The target is a DUF1851 domain-containing protein from Janthinobacterium, and the sequence used here may be a single domain of it. Its binding site combines a stretch of strand and loop with a neighbouring helical region, where hydrophobic side chains lie among charged ones. The binder is a helical minibinder of 94 residues.

Target sequence: MYRLLLQSTAVSQAMGRWANFVGEFDEVFGYSYLRDVFLRNPSGGQCAVLFTVNPEIVPLGMNSITAFIESFLTHPETKRLILKEEKVVEIETRLGALDNGEIFIPVPFPFMGGDSSVASYKKGNFFTYVELVGGLQDIEPSGAVGT

Starting binder: GVISDEEIDRLIERLAAAAESPAELHAALARLGFAVAQGEEEVELEGFSPEVQRVVAEVFAELRERARSLSPDEQRRQRQLVAERFFRYIHDNP

A model of the two together, with the target as the first chain:
């Protein structure tokens, strides 16, 4: 229901529009198949989840990727509510498995009136998606006017 | 003001007193934590025992009521503090 990156990357490099929004959680180490981003603060190792639809960053009480996997990603409620395990299985049945760097994307996006039904999903590139939805929801790079 | 750690611990104690098992307590904390973190207007109660359903609904309503007097920045910080402490509890008490 999610992918961990072989090598982590910086938000400022891979998701630059989001750099100011995520603050100290500048290390991307994974993402869910439906759209959320797993982040870490390199100082101290605290992990967070970035919700990319109705944007919010949520620090968690785990200070290592191992603890994040064991206590958060494998938790039954996380699988149901965040990873949406049953929905992802239905989408995979329809569209097939994702390649590296791909996620399932609802069209139209929920914040543009989409119903997020299983039939509305298509495959797309994760980093392309995140930059696009950030822009459409007015996430601005550091120094942007209007806040 | 923004909810304190001691106040969050009392919410956890109320949920623990209502839960029929450690697994039910953890599910309630996770579900509340997600709903709070994302600023949801409702929390899903399906699958819990009747007593946990009642306490989850009460805790969620109390957190929403407390948030009404807070600034937007304070509301965000409260959501983050509650979610962070709930998941820390789950991690620390497997």
């Amino acid at each position: 229901m999610y992918r961990l990156l072989l090598q982590s990357t910086a938000v400022s490099q891979a998701m630059g529009r989001w750099a100011n929004f995520v603050g100290e959680f500048d290390e991307v180490f994974g993402y869910s198949y439906l759209r959320d981003v797993f982040l870490r603060n390199p100082s101290g190792g605290q992990c967070a989840v970035l919700f990319t639809v109705n944007p919010e960053i949520v620090p968690l009480g785990m200070n290592s990727i191992t603890a994040f996997i064991e206590s958060f990603l494998t938790h039954p409620e996380t699988k149901r509510l965040i990873l949406k395990e049953e929905k992802v299985v239905e989408i995979e049945t329809r569209l097939g498995a994702l390649d590296n760097g791909e996620i399932f994307i609802p069209v139209p996006f929920p914040f543009m009136g989409g119903d997020s039904s299983v039939a509305s999903y298509k495959k797309g590139n994760f980093f392309t998606y995140v930059e696009l939805v950030g822009g459409l929801q007015d996430i601005e790079p550091s120094g942007a006017v209007g806040t | 003001g923004v909810i304190s750690d001691e106040e969050i611990d009392r919410l956890i104690e109320r949920l623990a007193a209502a839960a029929e098992s450690p697994a039910e307590l953890h599910a309630a904390l996770a579900r509340l934590g997600f709903a709070v973190a994302q600023g949801e207007e409702e929390v899903e109660l399906e699958g819990f025992s009747p007593e946990v359903q009642r306490v989850v609904a009460e805790v969620f309503a109390e957190l929403r009521e407390r948030a009404r007097s807070l600034s937007p920045d304070e509301q965000r910080r409260q959501r983050q503090l509650v979610a962070e402490r709930f998941f820390r509890y789950i991690h620390d008490n497997p």

Every structure and outcome described here was computed, and none was measured in a laboratory.

The starting design met the target mainly through its second and fourth helices. Helix 2 lay against target E77, L81, I82 and F51, while helix 4 ran from target E56 past L60 to S71 and F72. Each variant made one edit to the best design so far and was compared with that design.

## Variant 1: R31Q

The edit R31Q, in binder helix 2, reduced predicted binding. R31 had formed a salt bridge with target E77 and packed against target L81, although it also sat near the positive charge of target R80. With glutamine there, the binder took up a different pose, in which Q31 hydrogen bonded to target K122. Glutamine is polar but neutral, so losing the charge pair with E77 probably cost more than was gained by easing the repulsion from R80.

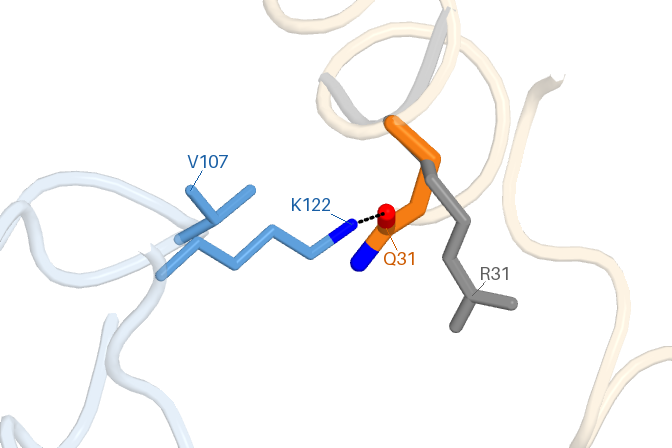
R31Q near target V107 and K122, with the old binder laid onto the new pose, the old side chain in gray, the new one in orange and target residues in blue. Only one of the repeated predictions is pictured each time, with dashes for its possible hydrogen bonds; only those that persist from model to model count as bonds in the text.

## Variant 2: R79E

With R79E, in helix 4, the binder was predicted to bind more weakly. R79 had made a salt bridge with target E56, and after the edit the binder could not be placed reliably on the target. Reversing the charge likely turned an attraction into a repulsion, made worse because binder R76 relied on the same glutamate.

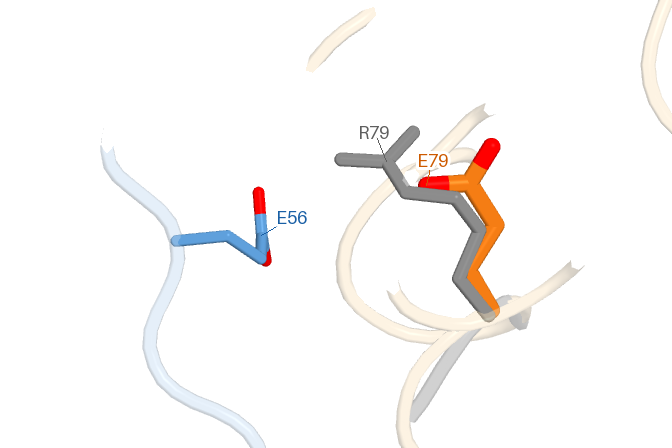
R79E beside target E56, with the variant laid onto the earlier pose.

## Variant 3: F87V

Predicted binding fell sharply with F87V, also in helix 4. The phenylalanine ring had rested against target L60 and F72, and the valine variant had no dependable pose. Valine is hydrophobic too, but it is short and branches close to the backbone. It probably could not reach across the space the ring had filled.

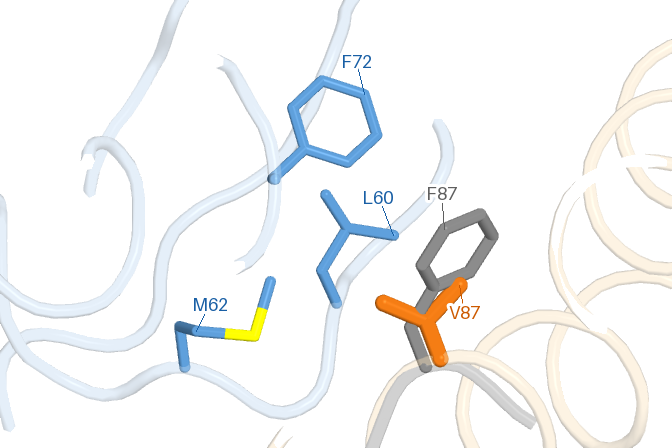
F87V with target L60, M62 and F72, shown on the earlier pose.

## Variant 4: R31N

R31N returned to helix 2, and predicted binding was reduced. No trustworthy pose emerged to replace the one in which arginine paired with target E77 and leaned on target L81. Asparagine, like glutamine, is uncharged and shorter than arginine. Together the two variants suggest that a polar amide cannot stand in for a long, positive side chain here.

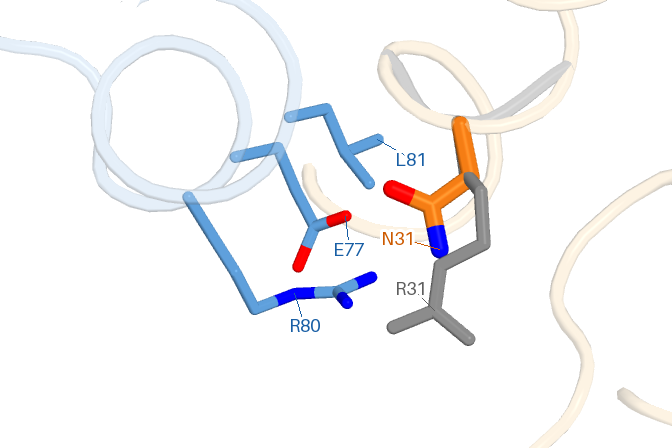
R31N near target E77, R80 and L81, with the variant laid onto the earlier pose.

## Variant 5: G39R

G39R, in the loop after helix 2, improved predicted binding. The glycine had made no consistent contact with the target. Arginine reached out to hydrogen bond with the backbone of target N54 and P55 and formed a salt bridge with target E56. Its charged tip carries several hydrogen bond donors, which suit a loop offering backbone carbonyls next to an acid. This variant became the best design so far, and R39 was carried forward.

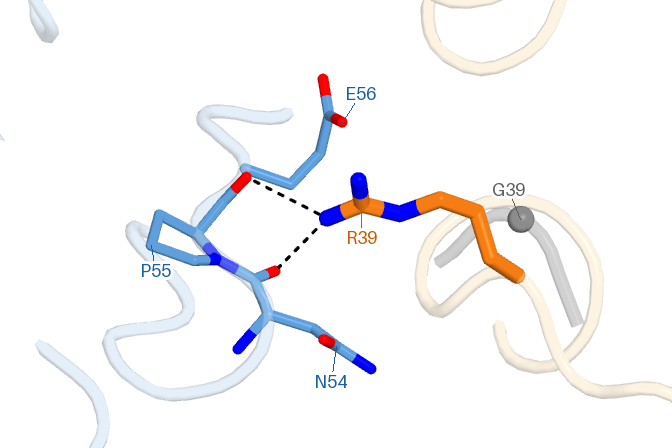
G39R with target N54, P55 and E56.

## Variant 6: A83E

The variant carrying A83E, in helix 4, was predicted to bind much more weakly. Alanine had only grazed target V58, and with glutamate the binder's placement became uncertain. The position faces hydrophobic surface around target V58, F51 and L60. A larger, charged side chain there would probably be crowded and lose contact with water without finding a partner.

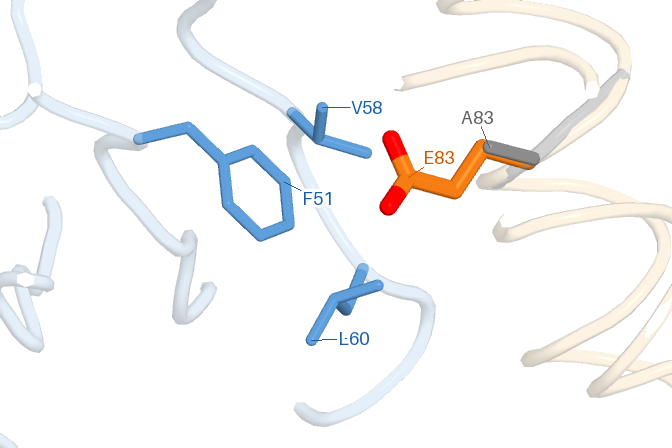
A83E near target F51, V58 and L60, shown on the earlier pose.

## Variant 7: R39V

Replacing the new loop arginine through R39V greatly reduced predicted binding. No reliable pose remained. A valine side chain can neither donate hydrogen bonds to the backbone of target N54 and P55 nor pair with target E56. The result supports the inference that the earlier gain came from arginine's reach and chemistry, and that simply replacing glycine was not enough.

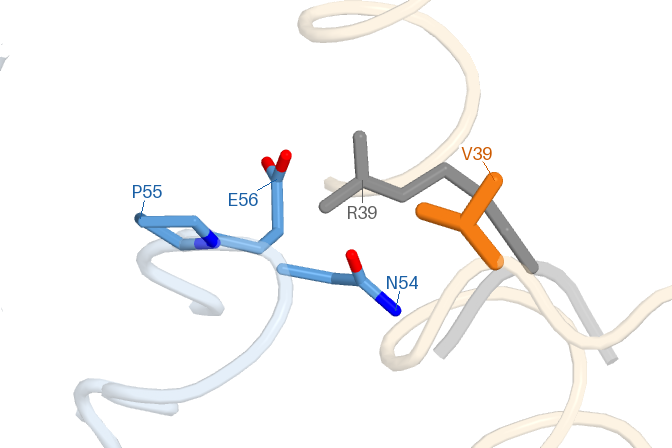
R39V with target N54, P55 and E56.

## Variant 8: Q38E

Q38E, at the end of helix 2, brought a large drop in predicted binding. Glutamine had packed against target F51, whereas the glutamate variant gave no convincing pose. The two side chains are nearly the same shape, which points to chemistry as the cause. Glutamate lacks the amide's hydrogen bond donor, and its negative charge is probably costly beside an aromatic ring.

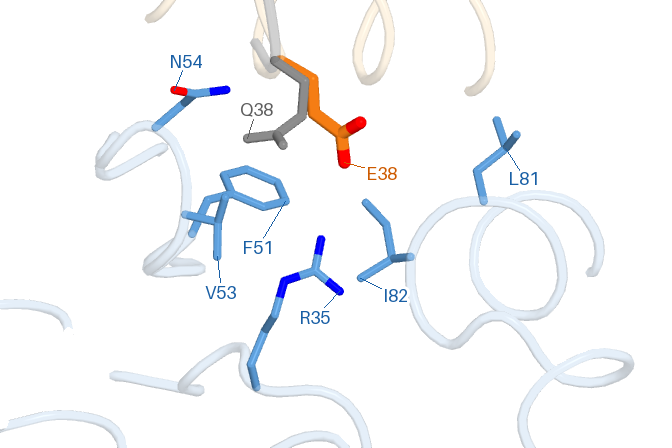
Q38E among target R35, F51, V53, N54, L81 and I82.

## Variant 9: E84G

Predicted binding was essentially unchanged by E84G, in helix 4. Glutamate had hydrogen bonded to target Q46 and packed against target P59 and L60, while glycine only brushed target V58 and P59. Elsewhere, binder A37 gained packing with target F51, and binder R76 came to rest on target F21 and hydrogen bond to its backbone. Either these gains offset the loss or E84 had contributed little. The edit was not kept.

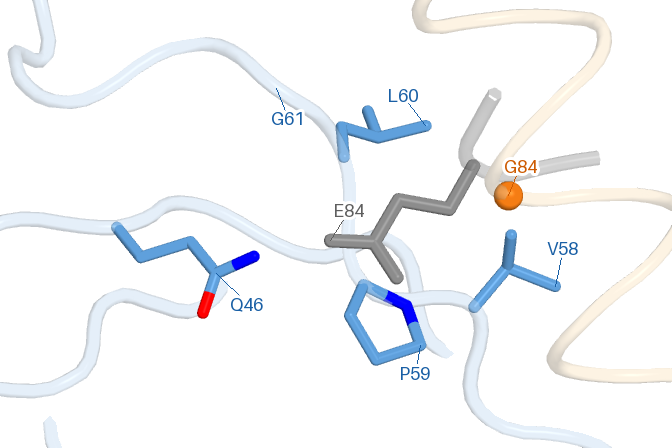
E84G with target Q46, V58, P59, L60 and G61.

## Variant 10: F87A

With F87A, predicted binding was far weaker. Cutting the side chain back to a methyl group removed the ring that had packed on target L60 and F72, and the binder no longer had a well-defined position. Alanine is very comfortable in a helix, so lost packing is a likelier cause than a weakened fold. This agreed with the valine result.

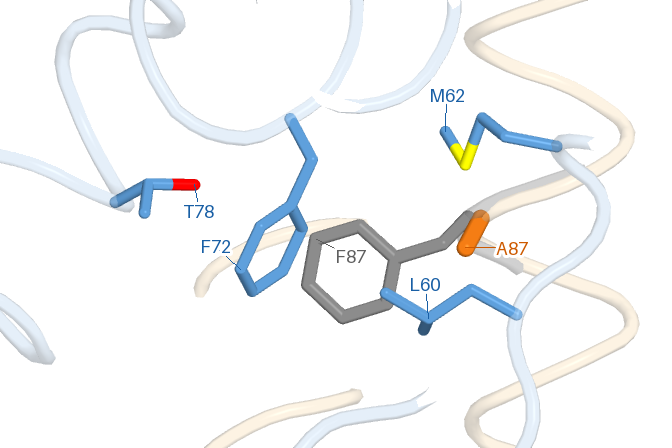
F87A near target L60, M62, F72 and T78, with the variant laid onto the earlier pose.

## Variant 11: R79E

R79E was tried again, now in the design containing R39, and predicted binding was strongly reduced. The salt bridge from position 79 to target E56 was removed, and again no pose could be trusted. Having binder R39 near E56 did not rescue the charge reversal, which suggests that this acidic spot needs positive partners and tolerates a facing acid poorly.

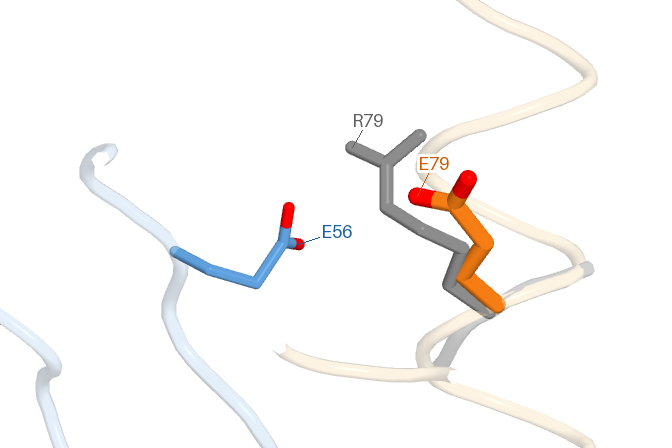
R79E beside target E56, shown on the earlier pose.

## Variant 12: A27V

A27V, in helix 2, left the binder predicted to bind far more weakly. Valine packed against target E77 just as alanine had, and binder R76 even gained packing on target F21. The contacts do not explain the loss. Extra bulk or valine's poorer fit to a helix may have played a part.

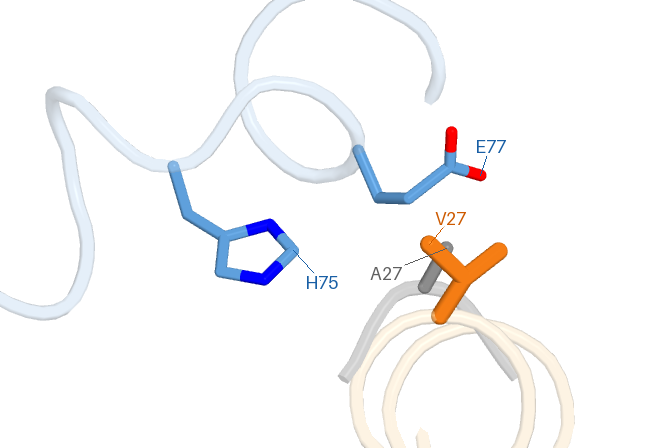
A27V with target H75 and E77.

## Variant 13: A27F

A27F, at the same position, also reduced predicted binding by a wide margin. Phenylalanine kept the contact with target E77 and extended to target H75 and P76, so touching more of the target did not help. Again the contacts give no clear reason. Since both larger residues fared badly, a small side chain may be needed for helix 2 to sit well against the target.

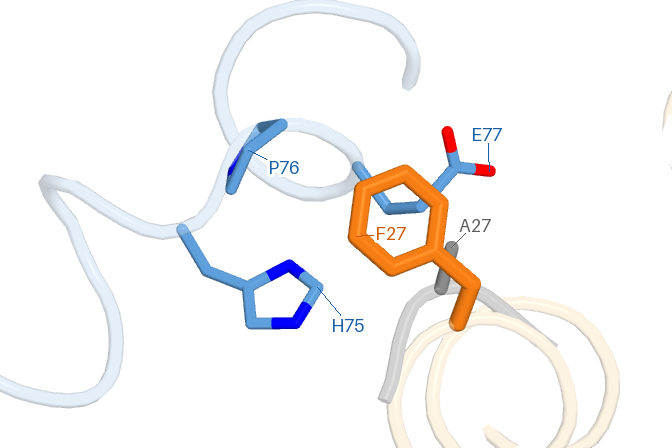
A27F with target H75, P76 and E77.

## Variant 14: A37G

The edit A37G, late in helix 2, produced a steep decline in predicted binding. Alanine had made only glancing contact with target E56 and V58, yet the glycine variant could not be positioned with any certainty. Such light contacts hardly account for so large a change. Glycine makes a backbone more flexible, so it may have loosened the helix just before binder Q38 and R39.

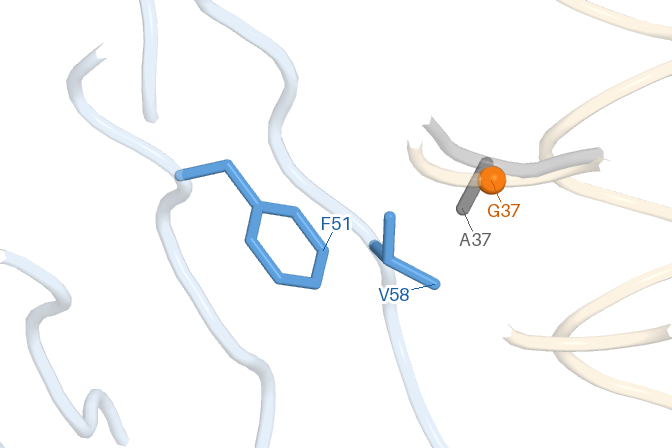
A37G near target F51 and V58, with the variant laid onto the earlier pose.

## Variant 15: F87W

With F87W, the binder was predicted to bind much more tightly. Tryptophan kept the packing on target L60 and F72 and also reached target H75. Elsewhere, binder Q38 gained a hydrogen bond to the backbone of target N54, and binder R76 packed on target F21 and bonded to its backbone. Contact with F21 had also appeared in variants that brought no improvement, so it is unlikely to explain the gain alone.

Across alanine, valine, phenylalanine and tryptophan, the largest residue fared best, which suggests a broad hydrophobic patch that a bigger ring covers more fully. W87 joined R39 in the best design so far.

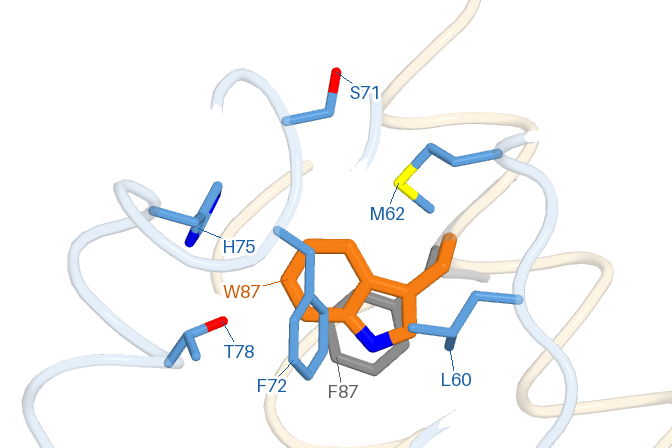
F87W among target L60, M62, S71, F72, H75 and T78.

## Variant 16: H91M

H91M, near the end of helix 4, reduced predicted binding. Histidine had packed against target M62, A67 and S71 and hydrogen bonded to S71. Methionine lay against target G61, M62 and S71 but lost that bond and the contact with A67. The hydrogen bond from binder Q38 to target N54 also disappeared. A ring that both packs and hydrogen bonds seems to suit this partly polar edge better than a flexible, nonpolar chain.

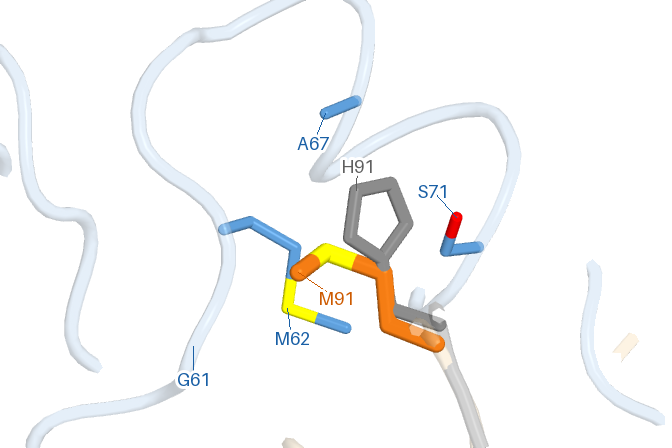
H91M with target G61, M62, A67 and S71.

## Variant 17: L81K

Binder edit L81K, in helix 4, left predicted binding about the same. Neither leucine nor lysine made lasting contact with the target. The position appears to lie outside the interface, where even a new charge has little effect. The edit was not carried forward.

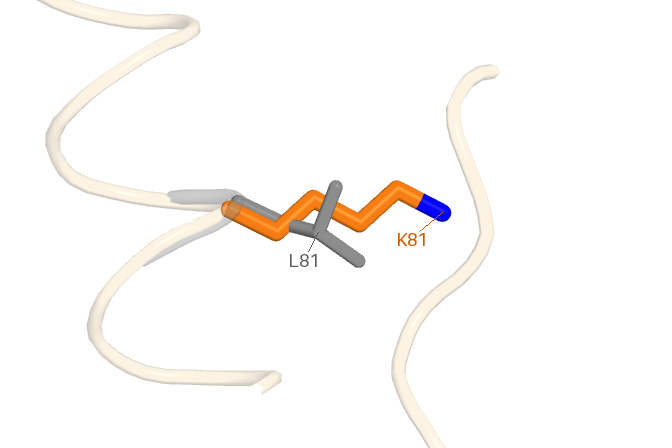
L81K on the binder, with no target residue close enough to be drawn.

## Variant 18: A83P

Predicted binding improved with A83P, in helix 4. Where alanine had just skimmed target V58, proline packed against it. Its compact, nonpolar ring probably fills a small gap without the charge that glutamate brought to this position. Proline often bends or destabilizes a helix, so the result should not be taken as a general rule. The edit was kept.

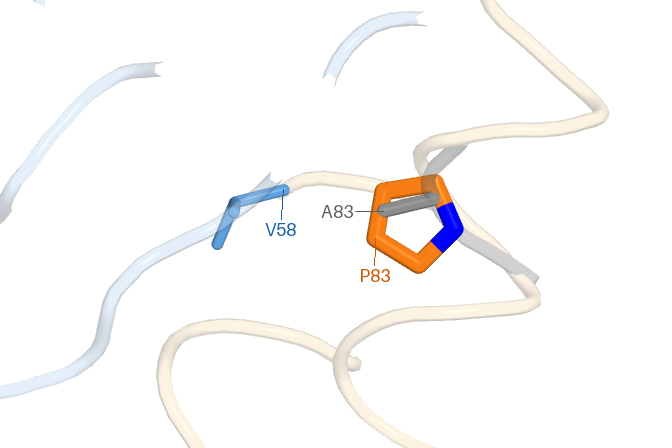
A83P with target V58.

## The resulting design

The best design overall carried G39R, F87W and A83P. It was predicted to bind much more tightly than the starting design, and its interface was modelled with confidence.

Final binder: GVISDEEIDRLIERLAAAAESPAELHAALARLGFAVAQREEEVELEGFSPEVQRVVAEVFAELRERARSLSPDEQRRQRQLVPERFWRYIHDNP

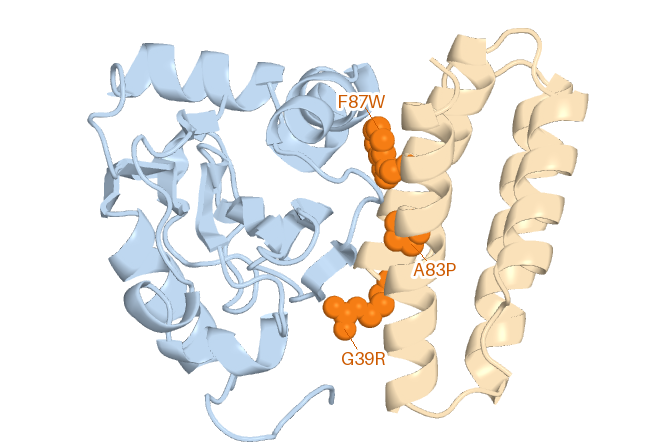
The whole final complex, with the target in pale blue, the binder in pale orange and the side chains that differ from the start as orange spheres.

## What this target wants from a binder

The predictions favor a large aromatic side chain at binder position 87, with tryptophan the best of those tried, covering target L60, M62, F72 and H75. Beside it, they favor a compact nonpolar residue at 83 against target V58 and histidine at 91 to hydrogen bond with target S71. Binder F34 added packing on target F51, L81 and I82, though it was never varied.

Around this hydrophobic centre, the predictions favor arginine at binder position 31 for target E77, at 79 for target E56, and at 39 for the loop at target N54 and P55. In the final model R39 held that loop through hydrogen bonds, while binder R76 and R79 supplied the salt bridges to E56. They also favor neutral glutamine at binder position 38, against target F51 and N54, and alanine at 27 and 37.

The predictions argue against acids at binder positions 38, 79 and 83, small side chains at 87, added bulk at 27, glycine at 37, methionine at 91, and giving up arginine at 31 or 39. Binder positions 81 and 84 each tolerated the one edit tried and look like the safest places to vary.